# Tuning a minibinder against indolepyruvate oxidoreductase subunit beta

The target, bacterial indolepyruvate oxidoreductase subunit beta: MRYVPSRRSRGRNKMTRNLILCGVGGQGILLASTVISNAALRSGYDVKTNEVHGMAQRGGSVVAQIRFGKAVHSPLIKKGTADYMLALEKIEALRYADYMKPDGIVIVARTEIIPVTVSTGMAKYPENVDDLLRGRFENLYMVDGLAIARESGEPRAANVALIGALSNFLPFEENAWEKVLSETVPTKALQANLKAFQKGKRAIGN

The starting binder, 81 residues long: MEKIIKKLYEKALKKVAKEFIEDGKKKKINPMPYIIDAAYFNANEIYKKKYGEPIIQDEKINKIVNKIFKKYKKIYEKEKK

Modelled complex:
């Protein structure tokens, strides 16, 4: 069967889907945006991104926006319309919560990948942050990406583990994910990153 | 302390970039997002091991780090040609 690639999706979901990625600088938002957007492209979707390019948002709150579907006209996500959130930091999930649909899927890193600079002027993490997350999001999944990455042999693959968890809710084929990872991580780290992806996927798919 | 953090990020970025430029020339997707994120991770691990705490990313540090990453991005793009 011939696949005819196009800018427009040929998949089952014809509606545009909105994904927000958030965290702080250095937690892996740039890589996550690259991996997810290319997986969407390889799956035949039209894709627009509004991602951090270069160094503009390093060290503070970082957000990337990915929209994919049959035909996508703008990368910008209107508040209240995001279908998915991948949050590499708990406080950032709360900061961008207004972007989410009430029933949207939220994947949050359970353990900090890199300790957070408090950009709101607060000196400490709120003790009740997990309760705030559970109260704010109907479909919340907290995943220990760092533990999964360490078990997989590459501590820097925590963001890939979280992408794996998110993949359960995205209409992209596993071979698209594997191909994108093989092209974005170094060859000697590929097997550990593939393990982290699969373990992350199983963390909520089972 | 800013000078120490600047040097850590520069060292981490050079090391990670060295590893990945040779491998990345065979890749179809730009490896710079991975290189930047890995350099961030490595610098923080070194700092935490030495000082017992992670790097605090305030606005002053962010400006320093952004300048370093912009400089290296230009070097990478030039060497790719």
């Amino acid at each position: 069967m011939r696949y005819v690639p196009s800018r427009r999706s040929r998949g089952r979901n014809k509606m545009t889907r909105n994904l927000i990625l958030c965290g702080v600088g250095g937690q892996g938002i740039l890589l996550a945006s690259t991996v997810i957007s290319n997986a969407a492209l390889r799956s035949g979707y039209d894709v627009k991104t509004n991602e951090v390019h270069g160094m503009a948002q390093r060290g503070g709150s970082v957000v990337a926006q990915i929209r994919f579907g049959k035909a996508v006209h703008s990368p910008l996500i209107k508040k209240g319309t995001a279908d998915y959130m991948l949050a590499l930091e708990k406080i950032e999930a709360l900061r961008y919560a207004d972007y989410m649909k009430p029933d949207g899927i939220v994947i949050v890193a359970r353990t900090e990948i890199i300790p957070v600079t408090v950009s709101t002027g607060m000196a400490k993490y709120p003790e009740n942050v997990d309760d705030l997350l559970r109260g704010r999001f109907e479909n919340l999944y907290m995943v220990d990406g760092l533990a999964i990455a360490r078990e997989s042999g590459e501590p820097r693959a925590a963001n890939v583990a979280l992408i794996g968890a998110l993949s359960n809710f995205l209409p992209f084929e596993e071979n698209a994910w594997e191909k994108v990872l093989s092209e974005t991580v170094p060859t000697k780290a590929l097997q550990a990153n593939l393990k982290a992806f699969q373990k992350g996927k199983r963390a909520i798919g089972n | 302390m800013e000078k120490i953090i600047k040097k850590l990020y520069e060292k981490a970025l050079k090391k990670v970039a060295k590893e990945f430029i040779e491998d990345g020339k065979k890749k179809k997707i730009n490896p710079m997002p991975y290189i930047i994120d890995a350099a961030y991770f490595n610098a923080n691990e070194i700092y935490k091991k030495k000082y017992g705490e992670p790097i605090i990313q305030d606005e002053k540090i962010n400006k320093i780090v952004n300048k370093i990453f912009k400089k290296y991005k230009k070097i990478y793009e030039k060497e790719k040609k």

The site brings together a glycine-rich target loop at V24 to G28, the helix carrying L30, L31 and T34, and a stretch from S182 to T187 that offers both nonpolar surface and hydrogen-bonding groups. Target P155, R156 and N159 also line it, as does a loop around G59.

All structures and binding outcomes here are computed predictions, and none has been measured. Each variant is compared with its parent, the best design so far, and every swap is in the binder.

## D37S and Q57E

Problem: Binder D37, in helix 2, rests on target G28 and hydrogen-bonds to the backbone of target L31. Binder Q57, in a loop, grazes target G59. If we can afford only variants that improve binding, does D37S with Q57E qualify?

Solution: It doesn't; predicted binding drops sharply. The variant has no reliable bound arrangement, so there are no contacts to help divide the blame between the swaps.

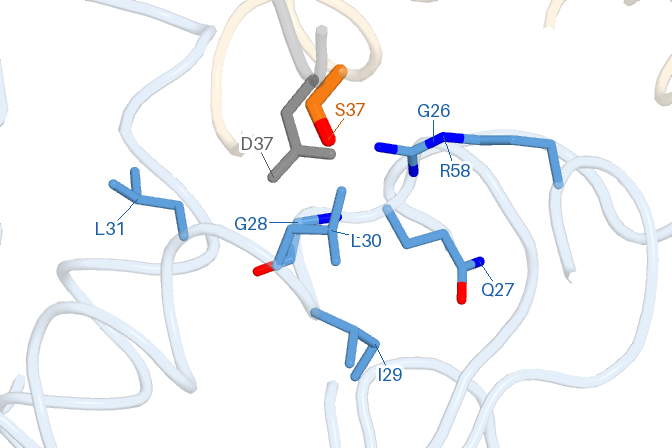
D37S laid onto the parent's pose near target G28 and L31, with the old side chain gray, the new one orange and target residues blue. These views use one predicted model apiece and draw its polar contacts as dashes; the text follows the consensus of the predictions, so the two can differ.

## P31L and K80M

Problem: Neither binder P31, in helix 2, nor K80, in helix 3, keeps consistent contact with the target. Does P31L with K80M enhance binding?

Solution: Yes, it enhances predicted binding, and this variant becomes the parent. The binder shifts, settling its new L31 against target T184, V185 and P186, while its M80 makes no lasting contact. Leucine covering that largely nonpolar patch is the likelier cause, though neither swap is tested alone.

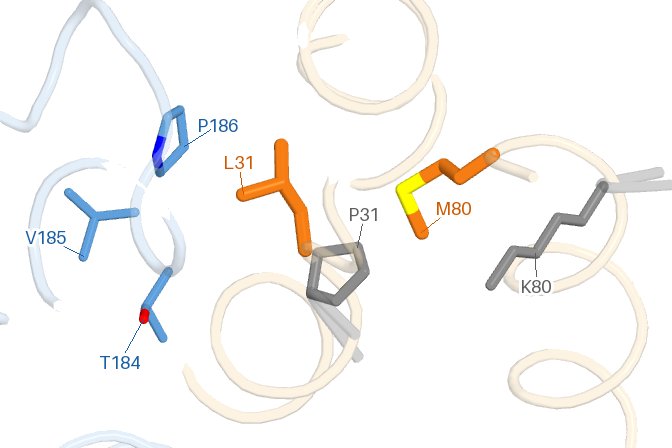
The P31L and K80M variant, with target T184, V185 and P186.

## Y34I

Problem: Binder Y34, in helix 2, lies against target L31, V185, P186 and A189. What would you expect Y34I to do to binding strength, if anything?

Solution: It is predicted to weaken it greatly. Isoleucine touches target L31, T34 and T184, but both it and binder L31 lose hold of target V185 and P186. A short, branched side chain probably cannot span the surface that the ring covers.

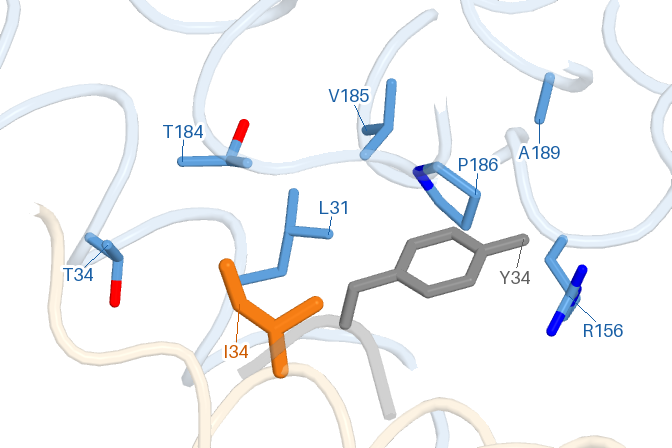
Y34I among target L31, T34, T184, V185 and P186.

## D23M

Problem: Binder D23, in helix 1, hydrogen-bonds to both the backbone and the side chain of target T187. Does D23M retain, exceed or fall short of the parent's binding?

Solution: It falls far short in the prediction, with no dependable placement on the target. Methionine cannot reproduce the carboxylate's hydrogen bonds, which suggests that they anchor helix 1.

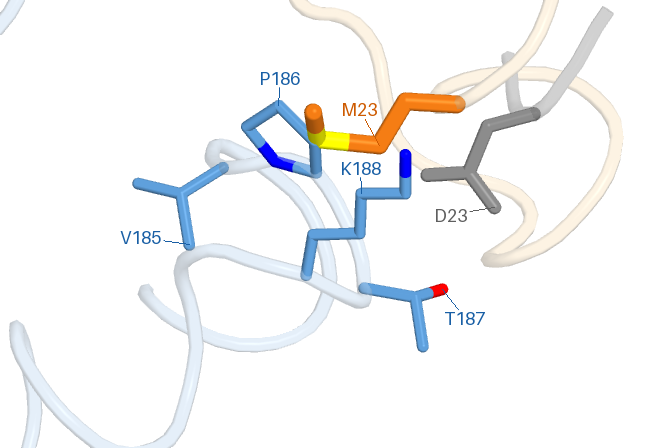
D23M laid onto the parent's pose beside target P186, T187 and K188.

## N30W

Problem: Binder N30, in the loop before helix 2, only brushes target E183. Should N30W be considered a downgrade?

Solution: Yes, a predicted downgrade. For all its size, tryptophan merely skims target E183 and T184. The contacts do not explain the loss.

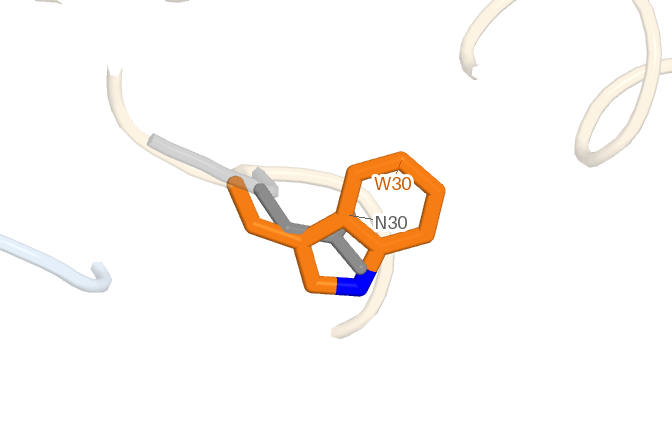
N30W, with no target residue near enough to be drawn.

## I29H and I36Y

Problem: Binder I29, in that same loop, leans on target E183, while binder I36, in helix 2, meets target L30. How would you characterise the impact of I29H with I36Y on the bound state?

Solution: The modelled bound state is strongly destabilised. Histidine still meets target E183, but tyrosine finds no stable partner. The binder moves, its F41 gaining target I113, L146 and P155 as its P33 leaves target T34. The bulkier tyrosine may fit poorly, although histidine could share the blame.

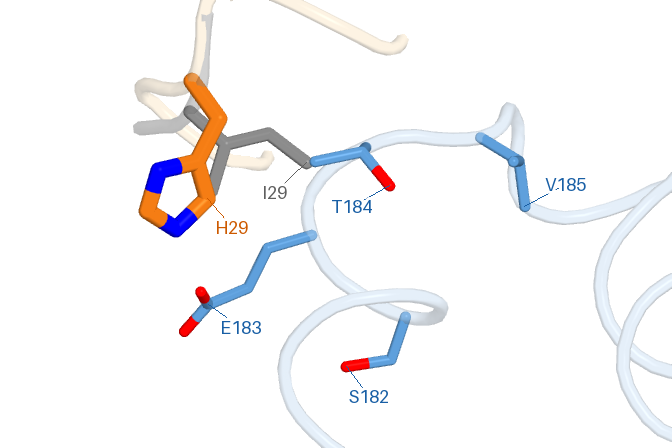
I29H beside target S182, E183, T184 and V185.

## Y34Q

Problem: The ring of binder Y34 still bridges target L31, V185, P186 and A189. With room in the budget only for improvements, does Y34Q qualify?

Solution: It doesn't; computed binding falls steeply, and no convincing complex emerges. Polar glutamine and nonpolar isoleucine both fare badly here, so the broad aromatic ring is probably what counts.

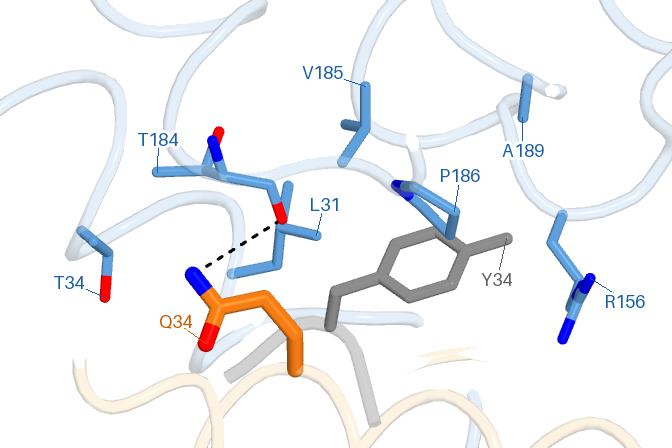
Y34Q with target L31, V185, P186 and A189.

## N42K

Problem: Binder N42, in helix 2, forms a hydrogen bond with target R156. Does N42K enhance binding?

Solution: No, predicted binding is essentially unaltered, and the parent stays. Lysine gives up the bond and makes no regular contact in its place. That bond seems to be worth little, perhaps because water can satisfy the same groups.

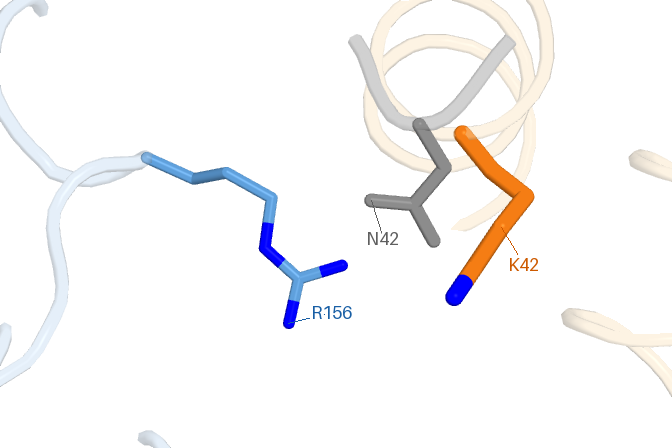
N42K near target R156.

## D37S

Problem: Binder D37 still touches target G28 and bonds to the backbone of target L31. What would you expect D37S alone to do to binding strength?

Solution: It is predicted to strengthen it, and the swap is carried forward. Serine nestles against target L31 and hydrogen-bonds to target N159. The binder repositions, bringing its Y40, F41 and N62 onto target Q27, P155 and G60 respectively, while its I36 leaves target L30 and its Y34 leaves target L31. A small, neutral hydroxyl may be easier to bury here than a carboxylate.

This casts suspicion on Q57E in the earlier pairing, although the parent has also changed since then.

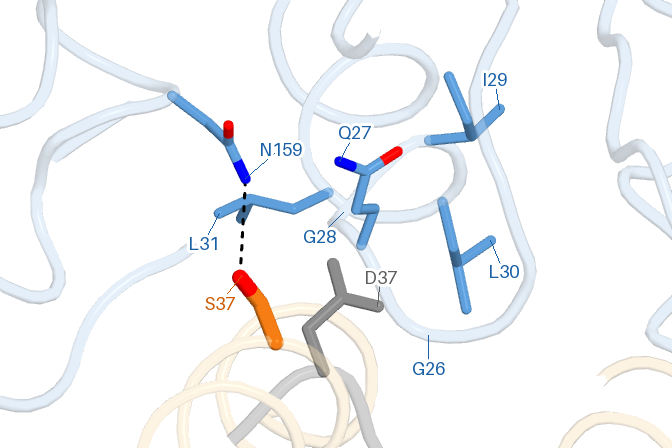
D37S among target Q27, G28, L31 and N159.

## E59Y

Problem: Binder E59, in helix 3, makes only glancing contact with target G59. Does E59Y retain, exceed or fall short of the parent's binding?

Solution: It retains about the same predicted binding and is not adopted. Tyrosine likewise just grazes target G59, and binder Y40 slips off target G25. The new ring apparently finds little to cover.

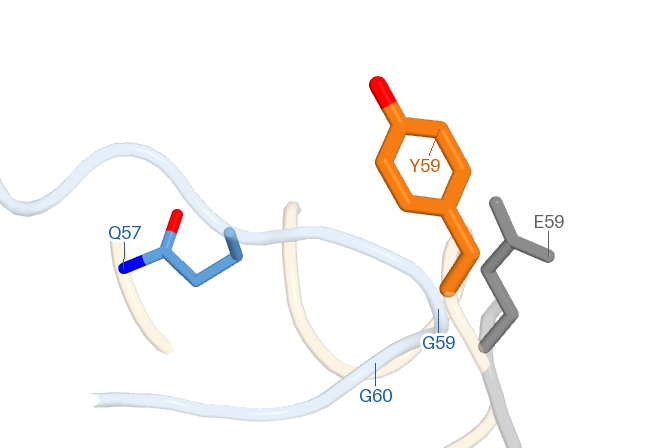
E59Y near target Q57, G59 and G60.

## K27H

Problem: Binder K27, in helix 1, donates a hydrogen bond to the backbone of target S182. Should we regard K27H as a downgrade?

Solution: Yes, a severe predicted downgrade that leaves the binder's position uncertain. Histidine is shorter and stiffer than lysine and usually uncharged, so it may be unable to reach and hold that backbone.

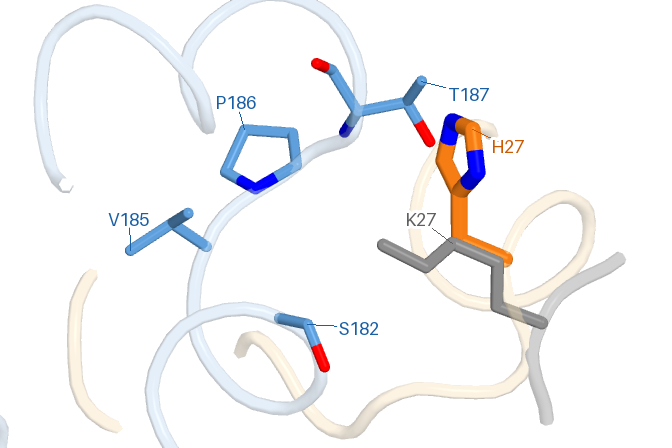
K27H laid onto the parent's pose near target S182, V185 and T187.

## E59S

Problem: Binder E59 remains at the fringe of target G59. How would you characterise the impact of E59S on the bound state?

Solution: The modelled bound state is about as stable as before, so the parent stands. Serine does sit against target G59, to no clear benefit. Since glutamate, tyrosine and serine perform alike, this position appears tolerant.

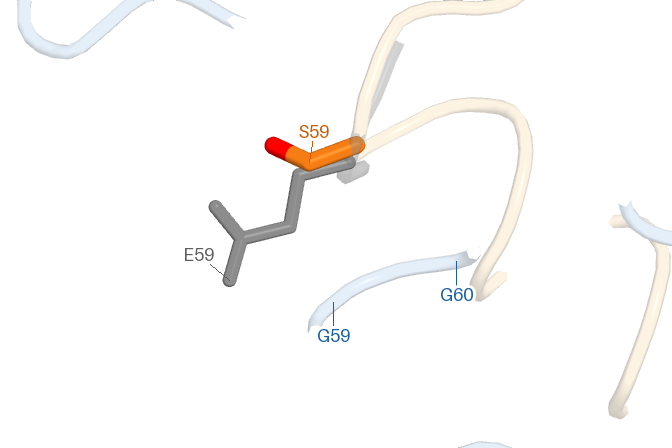
E59S beside target G59 and G60.

## K27R

Problem: Binder K27 still reaches from helix 1 to the backbone of target S182. If only better binding earns a place, does K27R qualify?

Solution: It qualifies; predicted binding goes up, and this is the new parent. Arginine keeps the bond to target S182 and adds others to the backbone of V185 and to T187. Elsewhere, binder S37 bonds to the backbone of target Q27, binder I36 meets target G26, and binder Y40 trades target G25 for V24.

Arginine has the reach that histidine lacks, and its broad guanidinium group can serve more widely spaced acceptors than lysine's amine, which plausibly explains the gain.

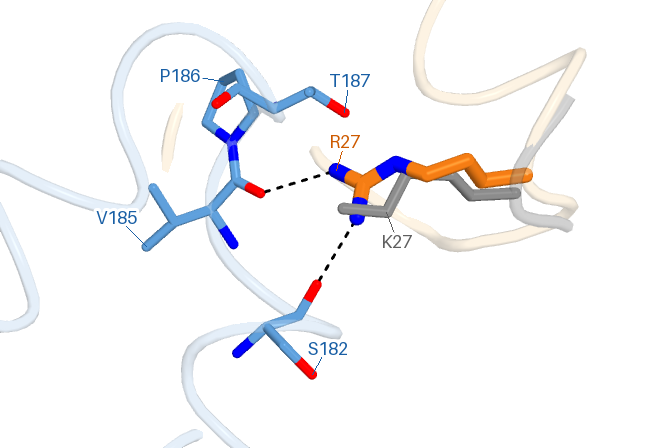
K27R with target S182, V185, P186 and T187.

## E19R and Y40F

Problem: Binder E19, in helix 1, lightly brushes target R156, and binder Y40, in helix 2, lies across target V24, G26 and Q27. Does E19R with Y40F enhance binding?

Solution: No, it greatly reduces predicted binding, and the binder cannot be placed with confidence. The new arginine might repel target R156, or the tyrosine hydroxyl might matter beside the glycine-rich loop. This variant cannot separate those possibilities.

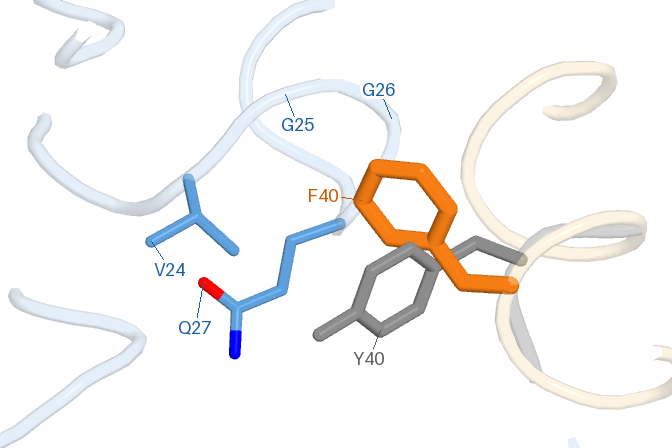
Y40F laid onto the parent's pose at target V24, G25, G26 and Q27.

## Y34Q in the S37 and R27 background

Problem: In the present parent, binder Y34 rests on just V185 and P186 of the target. What would you expect Y34Q to do to binding now?

Solution: It is again predicted to weaken it greatly. Glutamine keeps target P186 but loses V185. Binder S37 also parts from target Q27 and L31, and binder K73 from target L30. The ring therefore seems to help seat other parts of the interface.

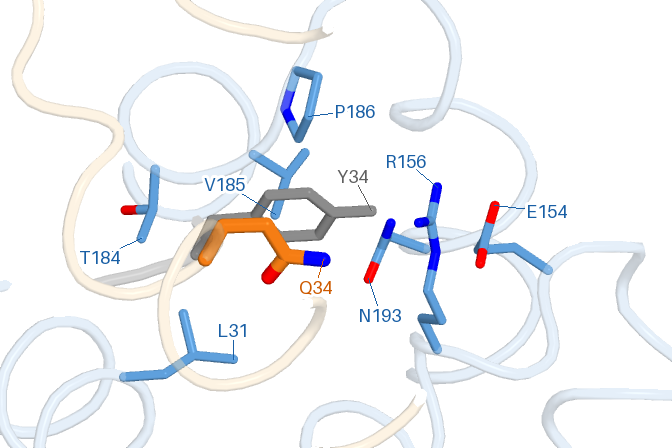
Y34Q near target L31, T184, V185 and P186.

## R27H and Y34Q

Problem: Binder R27 hydrogen-bonds to target S182, V185 and T187, while binder Y34 covers target V185 and P186. Does R27H with Y34Q retain, exceed or fall short of the parent's binding?

Solution: Its computed binding falls far short, with no trustworthy bound structure. Each incoming residue has already fared badly alone, and together they probably undo both the polar and the nonpolar grip on the same target stretch.

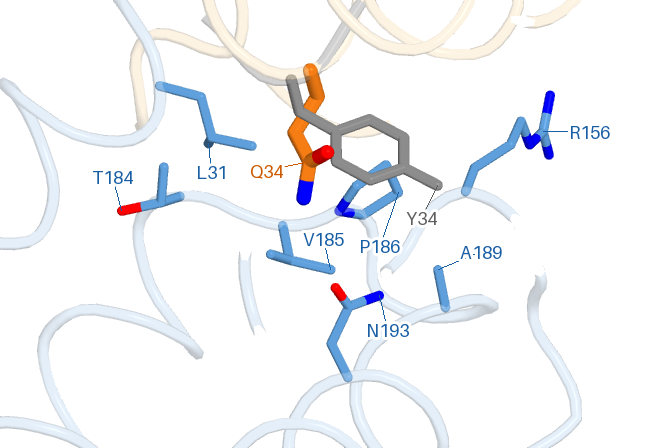
Y34Q laid onto the parent's pose near target V185, P186 and A189.

## A38Y

Problem: Binder A38, in helix 2, sets its methyl group against target R156. Would you call A38Y a downgrade?

Solution: Yes, a large one by prediction. Tyrosine touches target E154 and R156 and hydrogen-bonds to target N193, and binder N42 gains a bond to target R156. However, binder S37 loses target Q27 and L31, and binder V65 loses target G25. The extra bulk probably props the binder away from the glycine-rich loop, costing more than the new contacts repay.

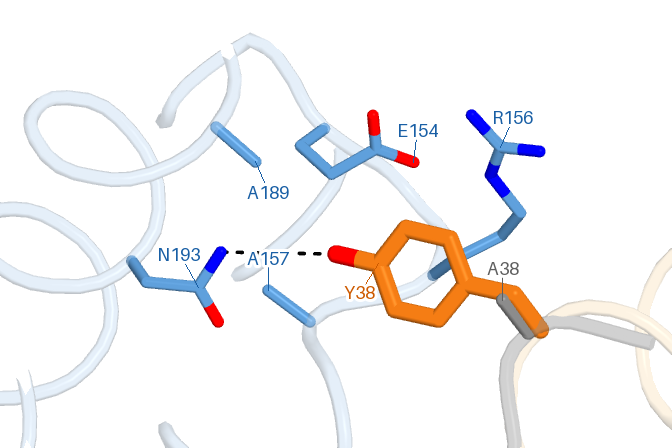
A38Y among target E154, R156 and N193.

## The resulting design

The best design overall carries K27R, P31L, D37S and K80M. It has a confidently modelled interface and is predicted to bind far better than the starting binder.

Its sequence: MEKIIKKLYEKALKKVAKEFIEDGKKRKINLMPYIISAAYFNANEIYKKKYGEPIIQDEKINKIVNKIFKKYKKIYEKEMK

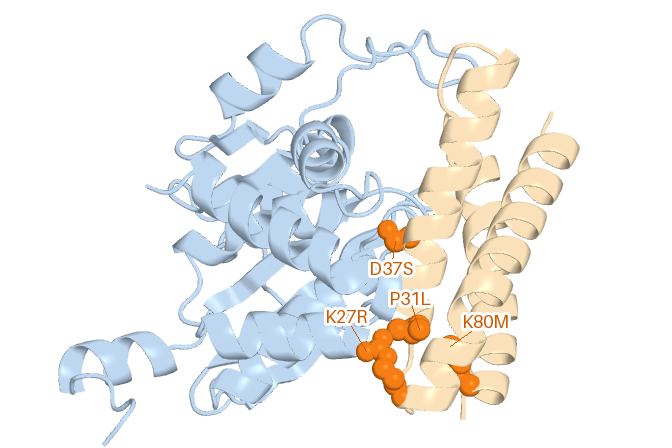
The whole final complex, with the target pale blue, the binder pale orange and side chains that differ from the start as orange spheres.

## What this target wants from a binder

Along target S182 to T187, the predictions favor hydrogen bonds flanked by nonpolar packing. The binder does best with aspartate at 23, a long donor such as arginine at 27, and tyrosine at 34 over target V185 and P186. Leucine at binder position 31 probably helps on that same patch, though its effect is never separated from K80M.

At the target's glycine-rich loop and the adjoining helix, they favor small side chains that appear to allow a close approach: serine at binder position 37 and alanine at 38. Binder I36, Y40 and Q57 also contact this loop and are sensible to keep, with the caution that each is changed only as part of a pair.

The predictions argue against methionine at binder position 23, histidine at 27, tryptophan at 30, loss of the ring at 34 and a bulky ring at 38. The swaps tried at binder positions 42 and 59 make little difference. An added contact seems worth having only when the binder keeps its hold on both of these target regions.